How does a binder grip a site that is part greasy, part charged and part bare backbone? The target, a response regulatory domain-containing protein from Actinomycetota, presents a largely helical surface where tryptophan, leucine and methionine lie beside a glycine-rich stretch and a mix of acidic and basic side chains.

Target sequence: MTGQAKKILVFSHKAAVRDSIINAVGRRPATDLGKVTYVEADNVADVIAEMDSGEIDLGIFDGEAQPTGGMGLTRQLKHELDDCPPIVVAVRRRDDQWLATWSQAEAVLVHPLDPLTAAETVADVLRNTGVAVPGGLGR

Starting minibinder, 94 residues long: NNNSEDEVSEAVVEELIKLIKEYLRAAASGESEEIVQEKLDKARDEFVKNAKNLKQGTKYAKKIFKKLMGKLTEKEGYILLDLLVYLLSPVDEQ

Structure prediction before any mutation:
Amino acid sequence: MTGQAKKILVFSHKAAVRDSIINAVGRRPATDLGKVTYVEADNVADVIAEMDSGEIDLGIFDGEAQPTGGMGLTRQLKHELDDCPPIVVAVRRRDDQWLATWSQAEAVLVHPLDPLTAAETVADVLRNTGVAVPGGLGR
Amino acid sequence: NNNSEDEVSEAVVEELIKLIKEYLRAAASGESEEIVQEKLDKARDEFVKNAKNLKQGTKYAKKIFKKLMGKLTEKEGYILLDLLVYLLSPVDEQ
Repeated sequence: MTGQAKKILVFSHKAAVRDSIINAVGRRPATDLGKVTYVEADNVADVIAEMDSGEIDLGIFDGEAQPTGGMGLTRQLKHELDDCPPIVVAVRRRDDQWLATWSQAEAVLVHPLDPLTAAETVADVLRNTGVAVPGGLGR
Repeated sequence: NNNSEDEVSEAVVEELIKLIKEYLRAAASGESEEIVQEKLDKARDEFVKNAKNLKQGTKYAKKIFKKLMGKLTEKEGYILLDLLVYLLSPVDEQ
């Protein structure tokens, strides 16, 4: 069956940040999920094209990407796309979670990424496509 | 500072809002890179000067956002989110 593996788009202008996210989340974020595959993007145009393609199941955006950060891009996509995939935003500071709420991201990852927490967060979003984290993330 | 992490100056908030709105307008309207960078530097310098730690910086950022909410174009809103992340970085590093 085509499309059984979930596709995760990872966005940052920095390859090291994309690698950190991919390594922390892994290819099987939970035992009850199948394998996931990754698509990487380092610029806004590629992110928009991929998120609008119908082929991406979840985006993970670096909240500190440049020149356009993942926070603003998340809000733009949620506003402009009819059926925007769920988006997780990665931040350096726990205290920036409130910004992720305003971006309409489904969840937040906080650097340095703990593999257990990162995998659980992504798995929860993939299972339910809704908000799984209490206390901040909404639609 | 004396554990007054919750103290924010309303006068500082208003000055920061002024500088931030100048940046948002320049960035959203596609002004030259030099003009946009000049306004960004002014906003950053004023923010770092007045936010002595991350907790106070976060309170400034939240108050600025609350006062601007609903008063910005959509594009200015996207830029504001990214700006606030950027402004908090130097405060955290010092």

All structures and changes in binding described here are computed predictions, with nothing measured at the bench.

At the start, binder helix 3 lies across the target's Trp98 and Trp102, while helix 4 meets the target from Gly69 to His79 and also reaches its Arg93 and Leu99. Each variant makes replacements in the baseline, the best binder so far, and is compared with it.

Q: What does Tyr78Phe + Asp92Thr, both in helix 4, do?

A: The modelled interaction gets much weaker. Phe78 keeps the target's Arg75 and Gln76 and trades Gly72 for His79, while Thr92 gives up the aspartate's contact with target Arg93. Hydrogen bonds from elsewhere in the binder to target Gly69 and Arg93 also vanish. Either replacement could be responsible.

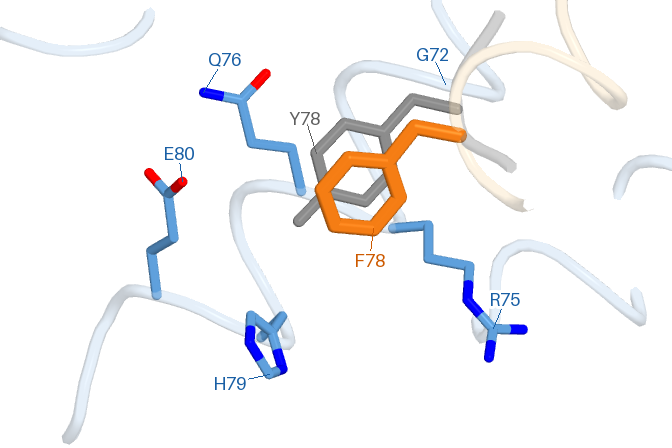
Tyr78Phe near target Arg75, Gln76 and His79, with the old side chain gray, the new one orange and target residues blue. The close-ups each come from a single predicted structure, whose polar contacts are dashed; only those that persist from model to model count as bonds in the text.

Q: How does Val85Ala + Asp92Glu, also in helix 4, fare?

A: This variant is less likely to bind, by the model. Val85 rests against target Glu64 and Met71 and hydrogen-bonds through its backbone to Arg93, whereas alanine only grazes the surface. Glu92 gains a salt bridge to target Arg92, but binder Ser89 loses its bond to target Arg93. The new charge pair apparently cannot cover the losses.

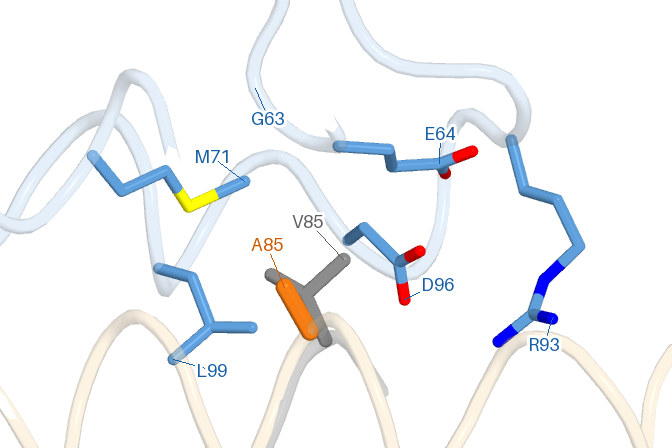
Val85Ala beside target Glu64, Met71, Arg93 and Leu99.

Q: What happens with Tyr78Leu alone?

A: Predicted binding becomes far less likely. Tyrosine lies along target Gly72, Arg75 and Gln76, but with leucine the binder cannot be placed reliably. A broad, flat ring probably suits this patch better than a shorter, branched chain.

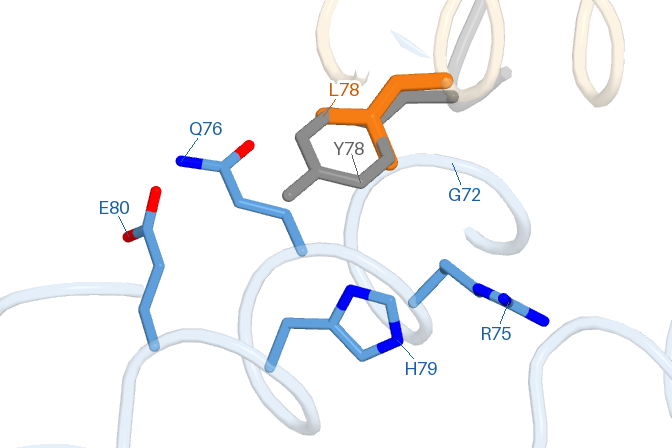
Tyr78Leu with target Gly72, Arg75 and Gln76.

Q: What comes of Thr58Val + Glu74Pro, in helices 3 and 4?

A: The modelled interaction gets stronger, and this variant becomes the baseline. Thr58 only brushes target Asp95 and Trp98, while valine, with a methyl in place of the hydroxyl, settles against Trp98. Pro74 touches target His79 as glutamate does. Binder Tyr78 gains contact with target His79 and a hydrogen bond to Glu80, though binder Met69 leaves target Trp102. Better nonpolar cover for the tryptophan may help, but neither replacement is tested alone.

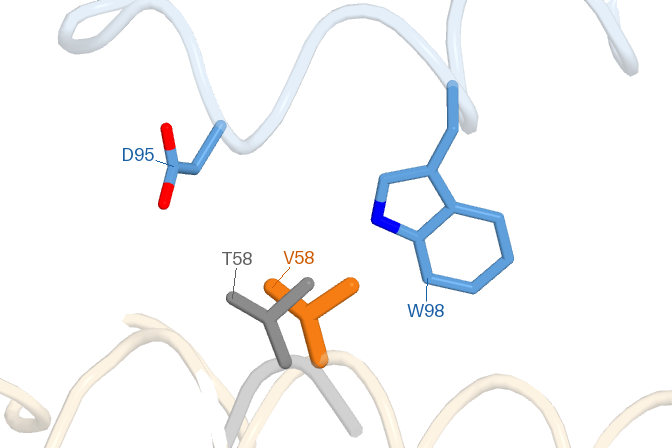
Thr58Val next to target Asp95 and Trp98.

Q: How does the binder respond to Tyr23Lys + Val58Lys, in helices 1 and 3?

A: It is far less likely to bind, by the model, and no dependable complex emerges. The variant removes both a tyrosine that hydrogen-bonds to the backbone of target Pro67 and the valine on target Trp98. Flexible, charged lysine may be a poor substitute in either role.

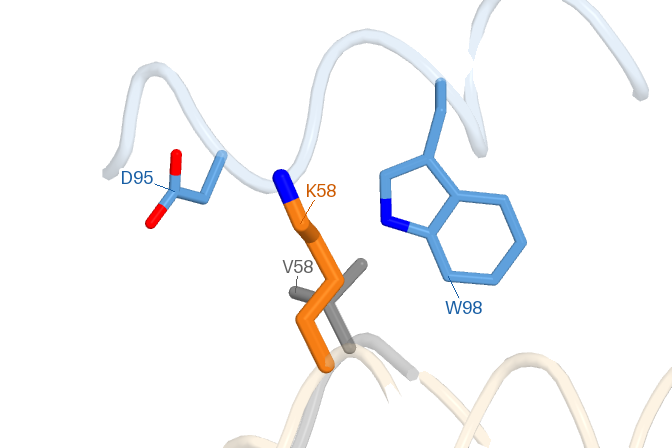
Val58Lys alongside target Asp95 and Trp98.

Q: What is the effect of Ala61Ile + Phe65Trp in helix 3?

A: The model finds binding much less likely. In the baseline, Ala61 meets target Trp98 and Phe65 meets target Trp102; with both enlarged, the binder's position is uncertain. Crowding against the tryptophans is a plausible cause.

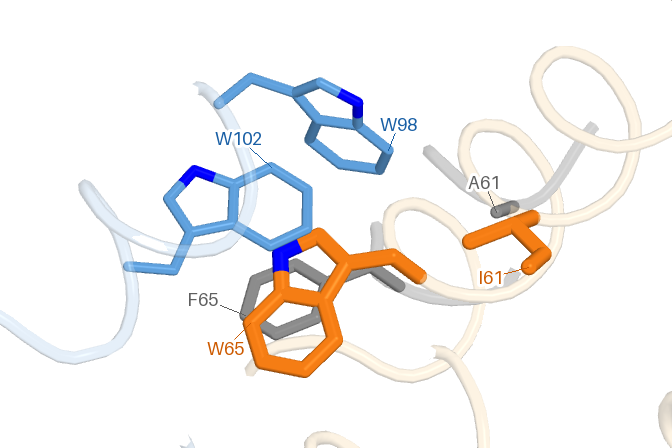
Ala61Ile + Phe65Trp with target Trp98 and Trp102.

Q: What about Val58Arg + Asp82Thr, in helices 3 and 4?

A: Predicted binding is far less likely, with no trustworthy arrangement of the two proteins. Arginine puts a charge where valine covers target Trp98. Threonine brings a branched side chain to the place where Asp82 sits against target Gly69 and hydrogen-bonds to the Gly72 backbone. Either could spoil the fit.

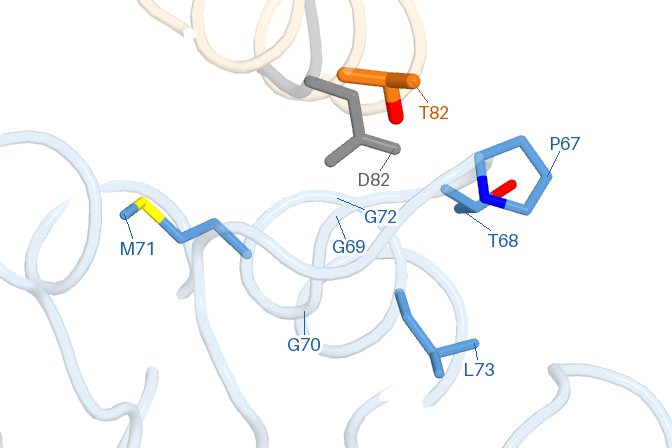
Asp82Thr by the target stretch from Pro67 to Leu73.

Q: What does Asp82Asn do by itself?

A: It greatly weakens the modelled interaction. Asparagine keeps the contact with target Gly69 and the bond to the Gly72 backbone, and binder Leu81 even gains contact with target Trp102. The negative charge is gone, but the contacts do not explain the result.

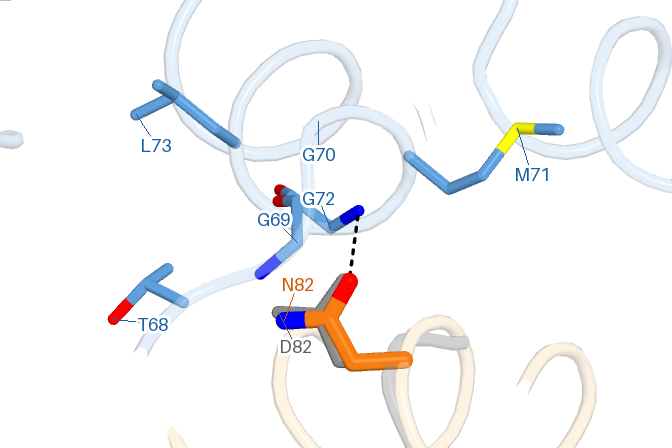
Asp82Asn near target Gly69, Met71 and Gly72.

Q: How does Leu54Tyr, in helix 3, compare with the baseline?

A: The modelled interaction gets weaker. Tyrosine retains leucine's contacts with target Arg93 and Asp95 and adds a hydrogen bond to Asp96. However, binder Val58 comes off target Trp98, and binder Tyr78 loses its bond to target Glu80. The larger ring may win its bond at the cost of the overall fit.

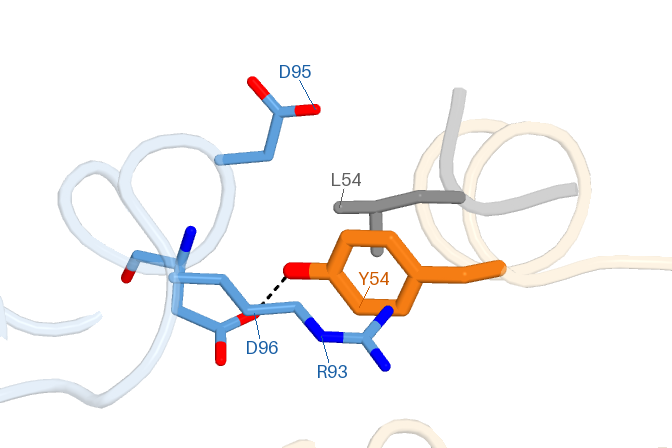
Leu54Tyr among target Arg93, Asp95 and Asp96.

Q: What follows from Phe65Ile, in the same helix?

A: The binder is more likely to bind, by the model, so Ile65 joins the baseline. Phenylalanine touches only target Trp102, whereas isoleucine reaches Trp98 too. Binder Met69 and Leu81 both gain contact with target Trp102, and Met69 also meets target Arg75, although binder Tyr78 loses its bond to target Glu80. The more compact side chain seems to let its neighbors close around the tryptophans.

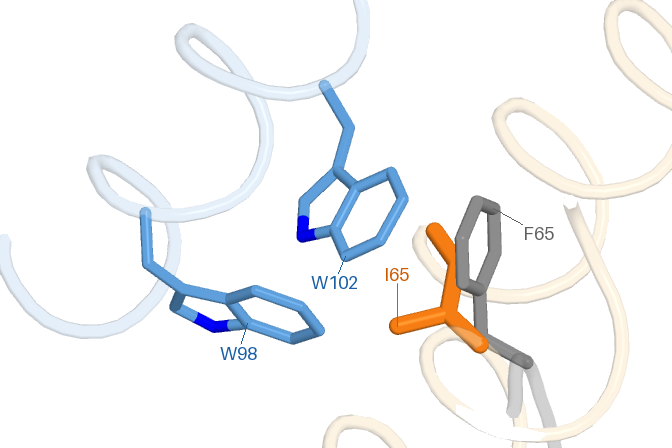
Phe65Ile beside target Trp98 and Trp102.

Q: On this baseline, what does Asp82Asn + Glu93Asp do in helix 4?

A: The predicted interaction weakens. Asp82 now hydrogen-bonds to the backbones of target Gly69 and Gly72, and asparagine keeps only the Gly72 bond. That loss may matter, although an indirect effect of binder position 93, which has no lasting target contact in either form, cannot be excluded.

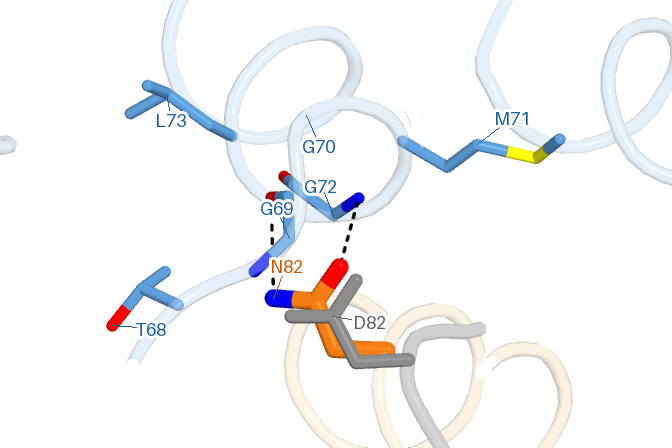
Asp82Asn with the target segment from Thr68 to Leu73.

Q: What is the result of Leu81Glu in helix 4?

A: Binding is far less likely, by the model, which finds no settled placement for the binder. Leu81 nestles among target Met71, Gly72, Arg75, Trp102 and Ser103. Burying a carboxylate there probably costs more in lost hydration than the nearby arginine can repay.

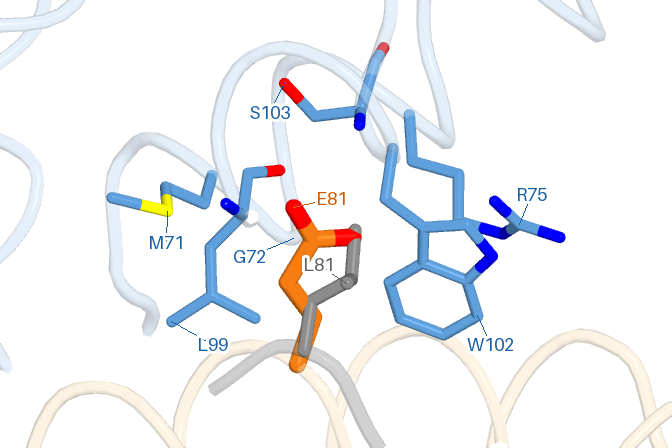
Leu81Glu amid target Met71, Gly72, Arg75, Trp102 and Ser103.

Q: How does Leu84Tyr + Ser89Met, further along helix 4, turn out?

A: The modelled interaction weakens sharply. Tyr84 keeps leucine's contact with target Leu99, reaches Trp98 and hydrogen-bonds to Asp96. Met89 merely trades a faint touch on target Arg93 for one on Gln66. Meanwhile, binder Leu54 loses target Asp95, and binder Val58 and Ala61 lose target Trp98, suggesting that helix 3 is displaced.

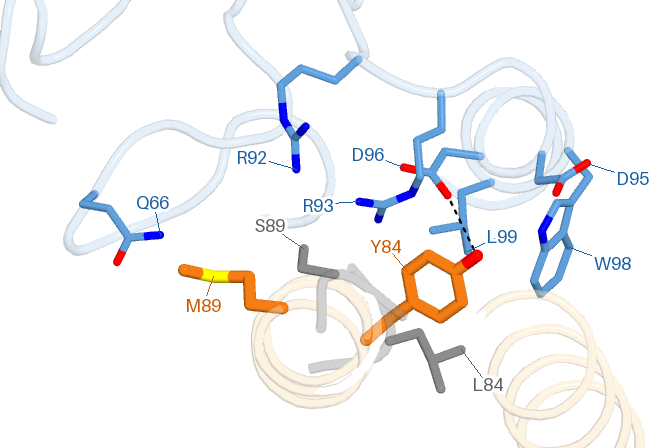
Leu84Tyr + Ser89Met with target Gln66, Arg93, Asp96, Trp98 and Leu99.

Q: What happens with Met69Pro + Val85Pro, in helices 3 and 4?

A: This pair is much less likely to bind, by the model. Pro69 loses methionine's hold on target Arg75 and Trp102. Pro85 sits against target Met71 and Leu99, which valine only skims in this baseline, but the backbone bond from binder Leu88 to target Arg93 disappears. Proline lacks a backbone amide hydrogen and may distort either helix.

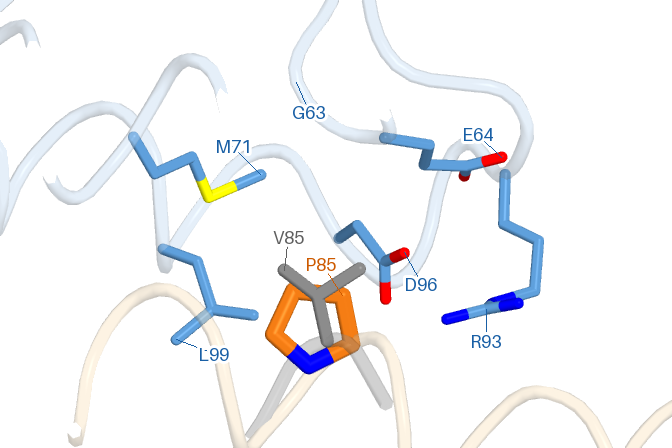
Val85Pro near target Met71, Arg93 and Leu99.

Q: What does Tyr78His change?

A: The predicted interaction becomes much weaker. Histidine still meets target Gly72, Arg75 and Gln76 but loses His79. Together with the leucine and phenylalanine variants, this suggests that tyrosine's full reach, ring plus hydroxyl, matters, though phenylalanine is not tested alone.

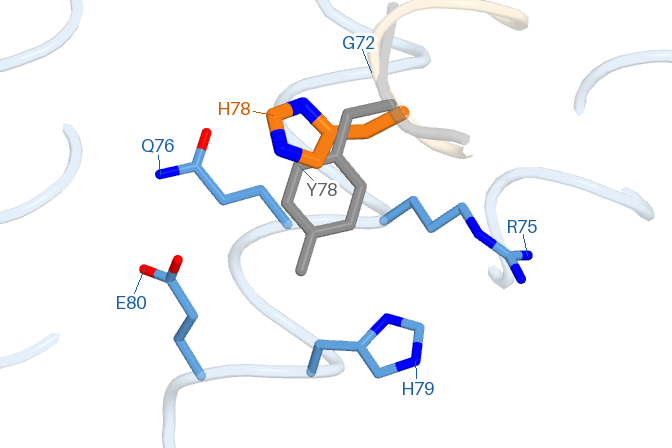
Tyr78His alongside target Gly72, Arg75, Gln76 and His79.

Q: How does Leu84Tyr + Glu93Ala fare?

A: By the model, it is far less likely to bind. Tyr84 again adds target Asp96 and Trp98 to leucine's contact with Leu99, and binder Leu54, Val58 and Ala61 suffer the same losses as before. Binder position 93 still has no steady partner. The repeat with a different companion replacement points to tyrosine competing with helix 3 for space.

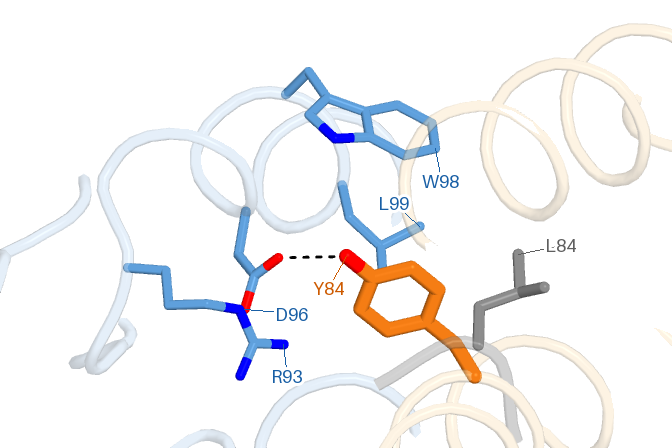
Leu84Tyr beside target Asp96, Trp98 and Leu99.

Q: What comes of Ile65Phe + Pro74Ser, in helices 3 and 4?

A: The modelled interaction gets far weaker. Phe65 touches both target tryptophans, as isoleucine does, but Ser74 hardly reaches target His79, where proline rests. Binder Val58, Met69 and Leu81 lose target Trp98, Arg75 and Trp102, respectively. This agrees with the earlier preference for isoleucine, though serine may contribute.

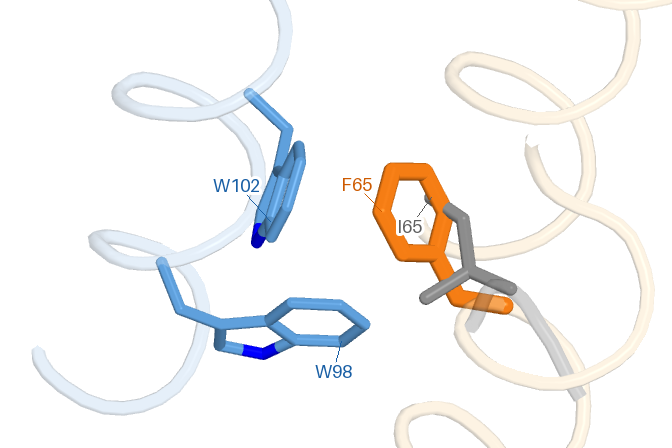
Ile65Phe next to target Trp98 and Trp102.

Q: What is the effect of Leu88Phe + Glu93Asp in helix 4?

A: The model makes binding much less likely. Phe88 leans on target Trp98 and Leu99 but lacks leucine's backbone hydrogen bond to Arg93, and binder position 93 remains without stable contact. The ring may shift this end of the helix, offsetting its added nonpolar contact.

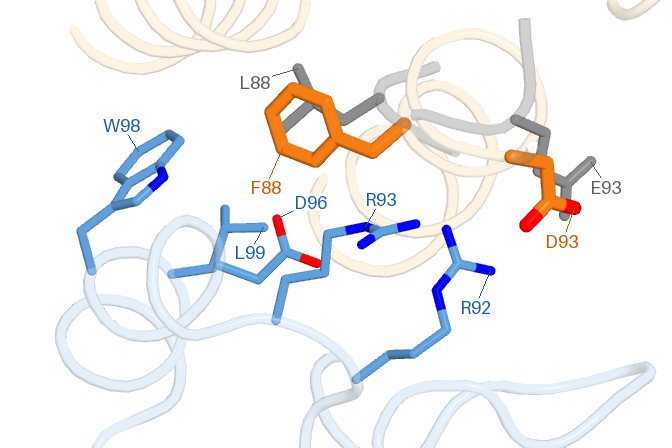
Leu88Phe + Glu93Asp with target Arg92, Arg93, Trp98 and Leu99.

Q: What does Asp82Asn + Pro90Ala, both in helix 4, do?

A: The modelled interaction gets stronger, and both replacements enter the baseline. Here Asn82 preserves aspartate's bonds to the backbones of both target Gly69 and Gly72. Binder position 90 holds no consistent target contact before or after, and binder Leu88 loses its backbone bond to target Arg93, so the contacts do not explain the gain. Since the other Asn82 variants fare worse, removing proline may help by regularizing the helix, but Pro90Ala is never tested alone.

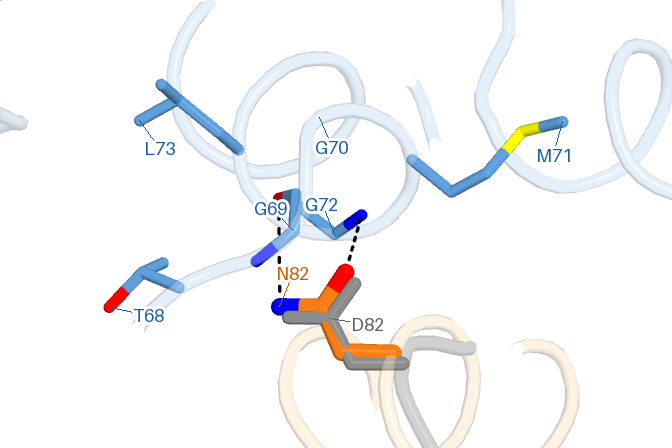
Asp82Asn beside target Gly69, Gly70 and Gly72.

That variant is the best overall and, by the model, far more likely to bind than the starting design. It carries Thr58Val + Phe65Ile + Glu74Pro + Asp82Asn + Pro90Ala, and its interface is predicted with confidence.

Final sequence: NNNSEDEVSEAVVEELIKLIKEYLRAAASGESEEIVQEKLDKARDEFVKNAKNLKQGVKYAKKIIKKLMGKLTPKEGYILLNLLVYLLSAVDEQ

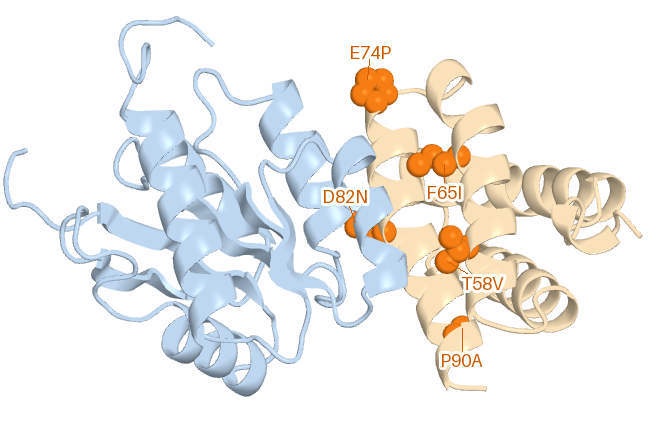
The whole final complex, with the target pale blue, the binder pale orange and side chains that differ from the start as orange spheres.

The predictions favor modestly sized nonpolar side chains around the target's Trp98 and Trp102, supplied by binder Val58, Ala61, Ile65 and Met69, with Lys62 also lying against the first of those rings. On binder helix 4, they favor aliphatic Leu81, Leu84 and Val85 over the target's Met71 and Leu99, and tyrosine at position 78 to span the target from Gly72 to His79.

The favored polar contacts come from aspartate or asparagine at binder position 82, bonding to the target's glycine backbone, with asparagine coming out ahead only alongside Ala90. Binder Ser89 and Asp92 engage target Arg93 through a hydrogen bond and a salt bridge.

The predictions argue against a carboxylate at binder position 81, smaller substitutes for Tyr78, and tyrosine at 54. On the less direct evidence of paired replacements, they also discourage positive charge at 58, proline at 69 or 85, and extra bulk at 61, 65, 84 or 88, especially where a new contact comes at the price of helix 3's hold on the tryptophans.